Student: The target is a MarR family EPS-associated transcriptional regulator from Campylobacterota.

Target sequence: MNQEEIELKILRSVDKVTSQRTIADEIGYSLGKVNYVLKNLIDKGLIKTQRFVNSENKIQYKYLLTPKGIKEKIEITEKFISIKKAEYDELQKELEILKKVGSEIV

Starting binder: DIRRKIISIITNLIFAAMGLVDELFEEIEELDDDEEEEKKSLKEIIEGLAKIHDALEDILEALQ

Co-folded model of the target and the binder:
């Protein structure tokens, strides 16, 4: 789960930013960890790199989701939504129990 | 197995080409205004590395 969480954070970040340093800062991981996971995602064919020319006529690179990467991001996102929904439901039940116990004590 | 090793090597070369382009642009920014021939030479190297990057991405796509 932790590896998929890091992968999802990177997949969610790449369309917003252009550098590994910026990705690392945004998601709160080391540059080395981001580099390692990015290489793995590229190796799997989920991400590719593309060059572009910025407003200063300087070549830069961005990370793009491939069609396979889009499918994987959807699948991981659906999994995490299900996990979060289950966590929300459990916390809601715990809160209702605590409110019931608290009103009976007081 | 050998396909995964080739893919990993290609990915490393893509990152290396990207890093070299960044470093050469930084070197150009440190050159003086009267060093235009040196800047031109570095820009030609950058263009070559950019073509290498694009070719490596094409190879990677074909392997995947």
């Amino acid at each position: 789960m932790n590896q998929e969480e890091i992968e999802l954070k990177i997949l969610r970040s790449v369309d917003k930013v252009t550098s590994q340093r910026t990705i690392a800062d945004e998601i709160g991981y080391s540059l080395g960890k981001v580099n390692y996971v990015l290489k793995n995602l590229i190796d799997k064919g989920l991400i590719k790199t593309q060059r572009f020319v910025n407003s200063e006529n300087k070549i830069q690179y961005k990370y793009l989701l491939t069609p396979k990467g889009i499918k994987e991001k959807i699948e991981i996102t659906e999994k995490f939504i299900s996990i979060k929904k289950a966590e929300y439901d459990e916390l809601q039940k715990e809160l209702e129990i605590l409110k019931k116990v608290g009103s009976e004590i007081v | 197995d050998i396909r995964r090793k080739i893919i990993s090597i290609i990915t490393n070369l893509i990152f290396a080409a990207m890093g070299l382009v960044d470093e050469l642009f930084e070197e150009i920014e440190e050159l003086d205004d009267d060093e235009e021939e040196e800047k031109k030479s570095l820009k030609e190297i950058i263009e070559g590395l950019a073509k290498i990057h694009d070719a490596l991405e094409d190879i990677l796509e074909a392997l995947q």

Tutor: Every structure and every effect on binding here comes from computation, not from experiment.

Student: What happens with M18F and L60F in the binder?

Tutor: The design ranks far lower than the start, which remains our reference. Binder Met18, in helix 1, nestles against target Thr49, Tyr61 and Tyr63, while Leu60, in helix 2, only grazes target Ile42. Rigid rings may fit poorly here, but the model finds no reliable placement to show it.

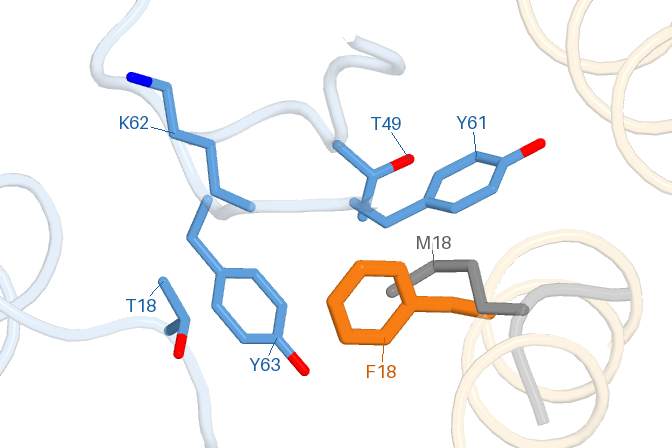
M18F near target Thr49, Tyr61 and Tyr63, with the old side chain gray, the new one orange and target residues blue. Only one of the repeated predictions is pictured each time, with dashes for its possible hydrogen bonds; the description keeps to bonds found in a majority of the models.

Student: And A50V with E57Y?

Tutor: The modelled interface deteriorates sharply. In binder helix 2, Ala50 rests against target Arg51, and Glu57 hydrogen-bonds to target Thr49. Both swaps add bulk, but without a trustworthy structure neither can be singled out.

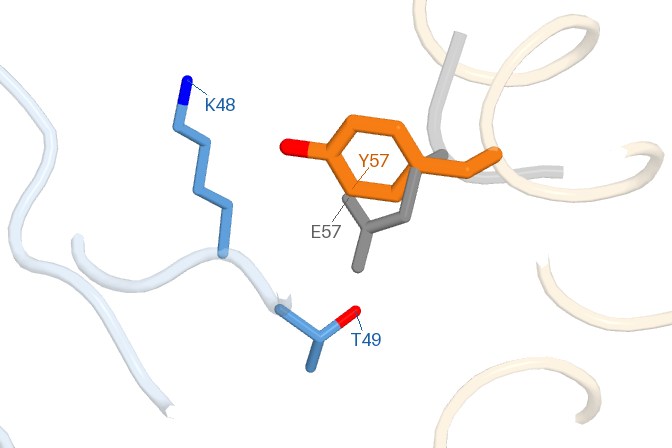
E57Y beside target Lys48 and Thr49.

Student: What does M18P do alone?

Tutor: It ranks lower. Proline lacks methionine's reach toward the target tyrosines and cannot donate a helical backbone hydrogen bond. Either could matter, though the new contacts are uncertain.

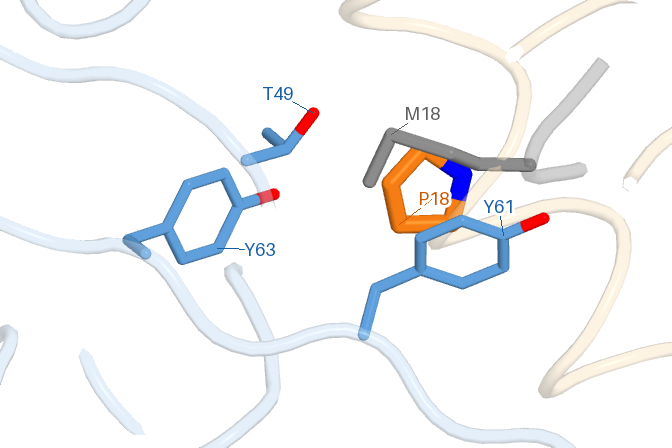
M18P with target Thr49, Tyr61 and Tyr63.

Student: How about E47Y with H53V?

Tutor: That pair is expected to hurt badly. In binder helix 2, Glu47 hardly meets target Ile59, but His53 hydrogen-bonds to target Thr49 and lies against Gln50 and Tyr61. Valine's side chain cannot make that bond, a plausible cause, although the swaps come together and yield no dependable complex.

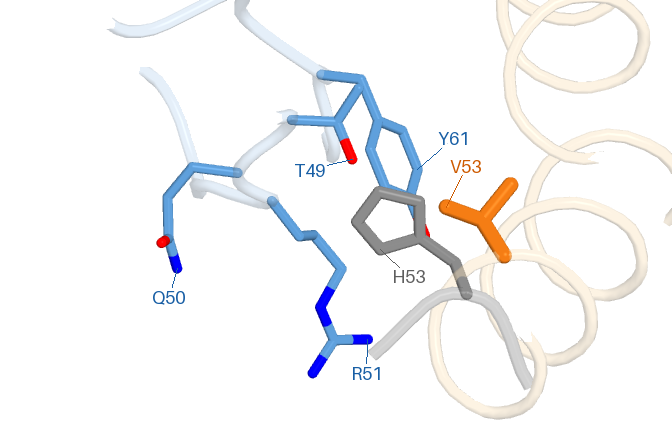
H53V among target Thr49, Gln50, Arg51 and Tyr61.

Student: What about A50S?

Tutor: By the model, it is less likely to bind. Serine adds a hydroxyl where the binder's methyl meets target Arg51. The new arrangement is unresolved, but burying a polar group without a partner may be costly.

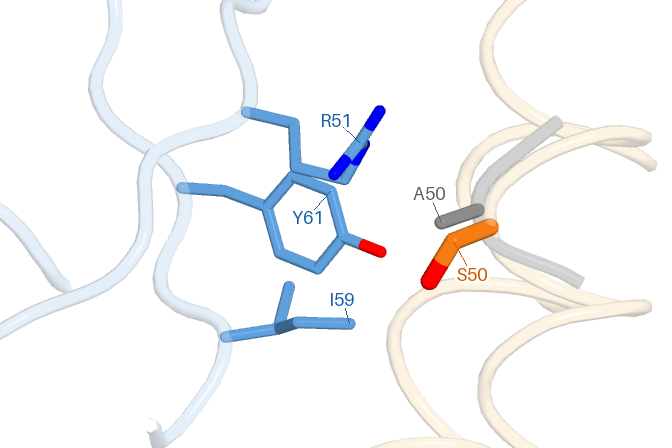
A50S near target Arg51, Ile59 and Tyr61.

Student: And F15Q together with A50V?

Tutor: This trial ranks far lower. Binder Phe15, in helix 1, spreads across Asn35, Leu38, Lys39 and Ile42 on a target helix, and glutamine lacks that broad nonpolar face. However, no convincing structure emerges, and A50V may share the blame.

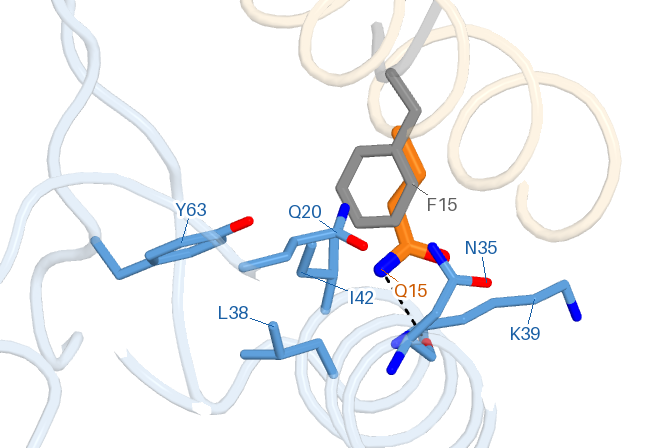
F15Q facing target Asn35, Leu38, Lys39 and Ile42.

Student: What comes of F15R and M18W?

Tutor: A large deterioration in the modelled interface. Arginine would bring positive charge near target Lys39, and tryptophan might crowd target Thr49 and Tyr63. Both are inferences, since the model cannot place this binder reliably.

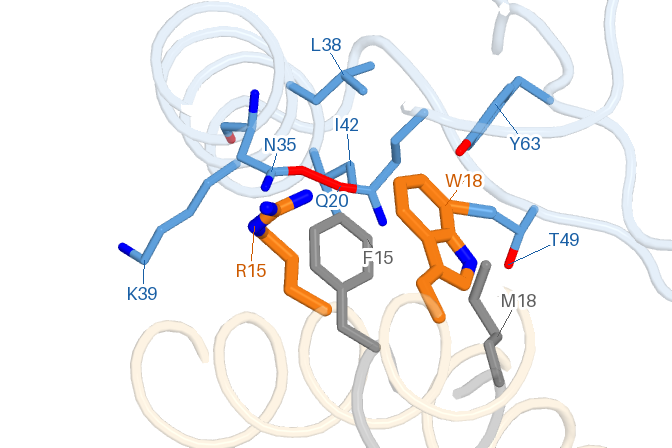
F15R and M18W with target Leu38, Lys39, Ile42, Thr49 and Tyr63.

Student: How do D1S and F25Y fare?

Tutor: The design ranks far higher and becomes the reference. Binder Tyr25, in helix 1, keeps the ring's contacts with target Lys58 and Ile59 and adds a hydrogen bond to the Ile59 backbone. Binder Ala50 gains contact with that isoleucine as Val21 loses it, and binder His53 settles against target Thr49. The binder's first residue has no lasting contact either way, so the tyrosine hydroxyl is the likelier contributor, though it isn't tested alone.

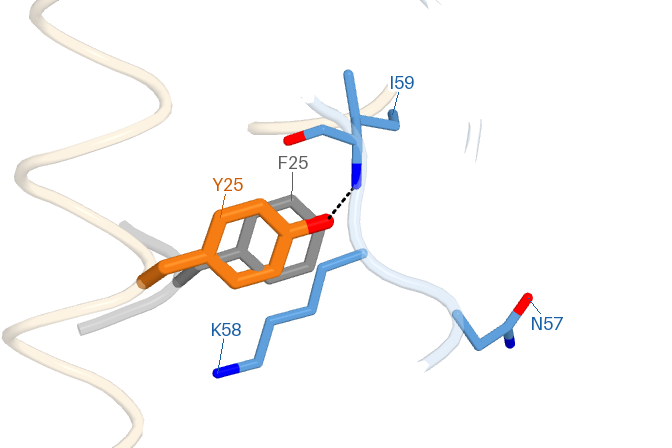
F25Y alongside target Asn57, Lys58 and Ile59.

Student: What about T11K with E57Q?

Tutor: Binding becomes much less likely, by the model. Binder Thr11, in helix 1, touches target Lys39 and Ile42 and hydrogen-bonds to Asp43. Lysine might be repelled by target Lys39, while glutamine might alter the bonds to target Thr49. The structure is too uncertain to tell.

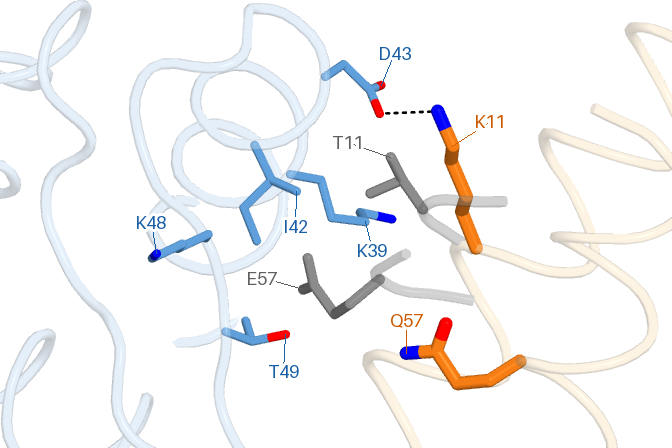
T11K and E57Q with target Lys39, Ile42, Asp43, Lys48 and Thr49.

Student: And M18E with Q64V?

Tutor: They rank far below the reference. Glutamate puts a charge in methionine's largely aromatic surroundings. At the binder's tail, Gln64 hydrogen-bonds to the backbone of target Ile42 and Asp43, which a valine side chain cannot do. Either change could explain why no credible complex appears.

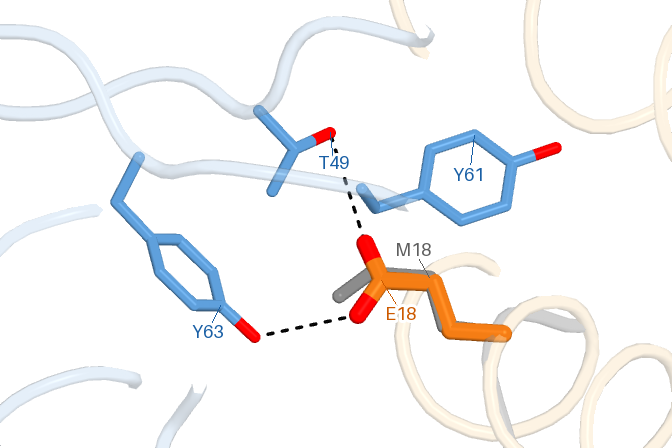
M18E near target Thr49, Tyr61 and Tyr63.

Student: What do T11R and M18V do?

Tutor: They are expected to hurt greatly. Arginine again places a long, positive side chain near target Lys39, and valine may be too short to reach the target tyrosines. With the binder's position unsettled, both ideas stay tentative.

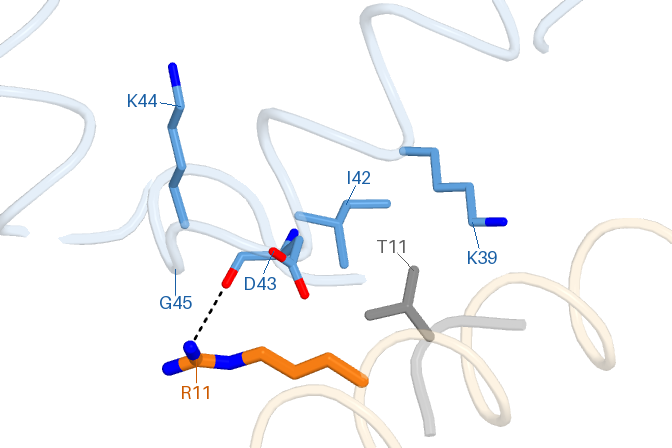
T11R beside target Lys39, Ile42 and Asp43.

Student: And E57W by itself?

Tutor: The modelled interface improves, giving a new reference. Binder Trp57 still hydrogen-bonds to target Thr49, backbone included, and now also lies against target Ile42 and Lys48. Binder Glu61 gains a salt bridge to that lysine, while binder Met18 loses touch with target Tyr63. The indole probably helps by covering more surface while preserving polar contacts. So bulk alone at this position is an unlikely explanation for the earlier result with E57Y.

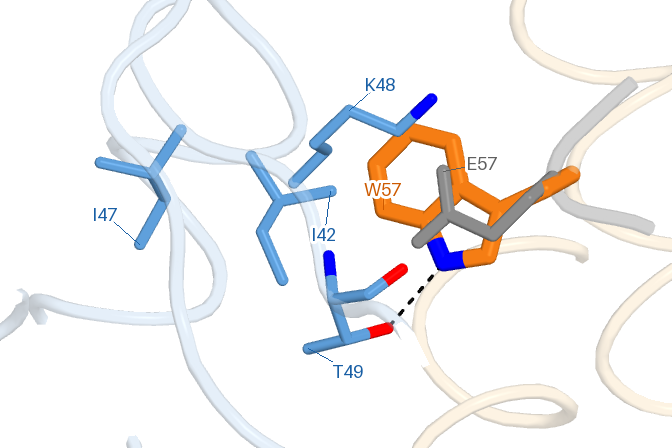
E57W with target Ile42, Ile47, Lys48 and Thr49.

Student: How does T11K with L49A compare?

Tutor: It ranks far lower. Binder Leu49, in helix 2, only brushes target Tyr61, though it might support the binder's own fold. No reliable structure results. Every trial with a positive residue at binder position 11 has done badly, but always alongside another swap.

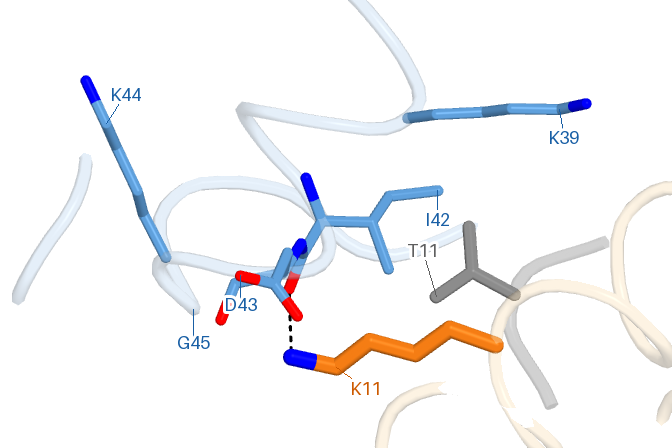
T11K near target Lys39, Ile42 and Asp43.

Student: What about I7Y?

Tutor: It is expected to hurt. Binder Ile7, in helix 1, touches target Asp43. Tyrosine keeps that contact, reaches target Ile42 and hydrogen-bonds to its backbone, but binder Gln64 loses its own bond there. The two may compete, making the new bond an unfavorable trade.

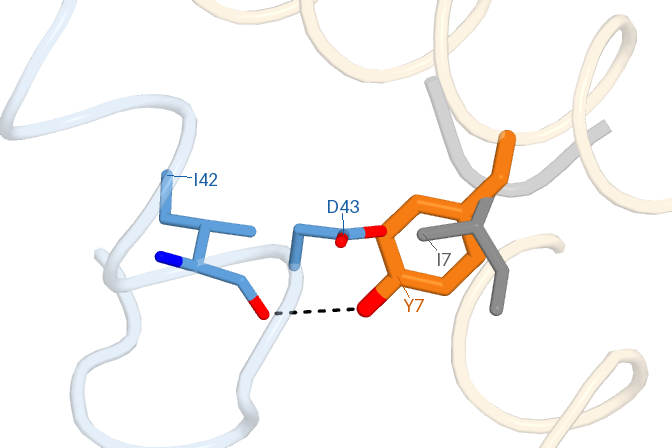
I7Y beside target Ile42 and Asp43.

Student: And V21I with Y25E?

Tutor: The modelled interface deteriorates markedly. In binder helix 1, Ile21 adds target Ile59 to valine's contact with target Tyr61. Binder Glu25 keeps the backbone bond to Ile59 but loses the ring's packing against it. Binder Glu29 also approaches the like-charged target Glu56, and binder Trp57 loses its bond to the target Thr49 backbone. These shifts may outweigh the gains, though neither swap is isolated.

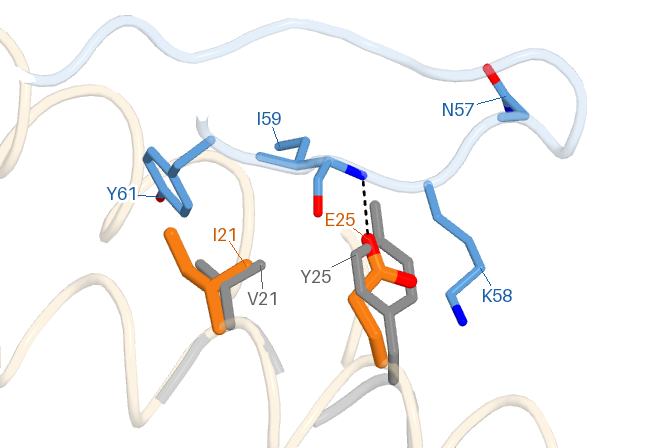
V21I and Y25E with target Asn57, Lys58, Ile59 and Tyr61.

Student: What happens with T11I and K51D?

Tutor: The design ranks higher and becomes the reference. Binder Ile11 gives up the hydrogen bond to target Asp43 but fits against Lys39, Ile42 and Asp43. In helix 2, binder Lys51 has no steady partner, whereas Asp51 forms a salt bridge with target Arg51. Binder Arg4 now pairs with target Asp43 as binder Ile7 lets go, and binder Phe15 reaches target Gln20. Nonpolar contact, charge matching or both could account for the gain.

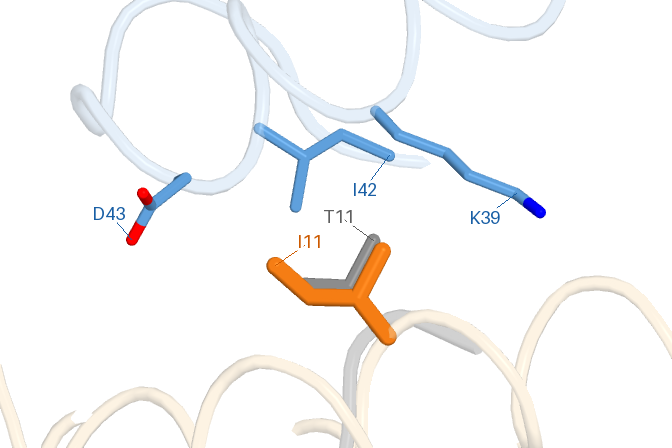
T11I with target Lys39, Ile42 and Asp43.

Student: Which design is best overall?

Tutor: That one, which ranks far higher than the start and carries D1S, T11I, F25Y, K51D and E57W.

Final binder: SIRRKIISIIINLIFAAMGLVDELYEEIEELDDDEEEEKKSLKEIIEGLADIHDALWDILEALQ

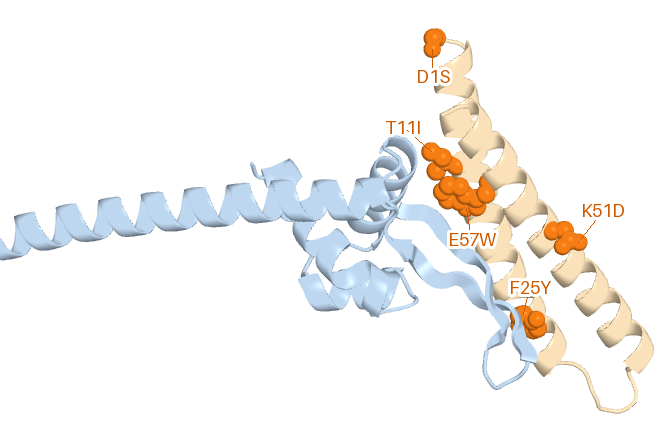
The final complex, with the target pale blue, the binder pale orange and side chains that differ from the start as orange spheres.

Student: So what does this target want from a binder?

Tutor: The predictions favor a nonpolar stripe along binder helix 1: Ile11 and Phe15 against target Lys39 and Ile42, then Met18 and Val21 against target Tyr61. At binder positions 25 and 57, they favor rings that also hydrogen-bond, tyrosine for target Ile59 and tryptophan for target Thr49.

They also favor keeping binder Ala50 small and nonpolar, and retaining the hydrogen bonds of His53 and Gln64. Charges are complementary: binder Asp51 and Asp54 meet target Arg51, binder Glu61 and Glu29 meet target Lys48 and Lys58, and binder Arg4 meets target Asp43.

Single swaps argue against Pro18, Ser50 and Tyr7 in the binder. Positive charge at position 11, other replacements for Met18, and removing the rings at 15, 25 or 53 also look unfavorable, though that evidence comes only from paired swaps.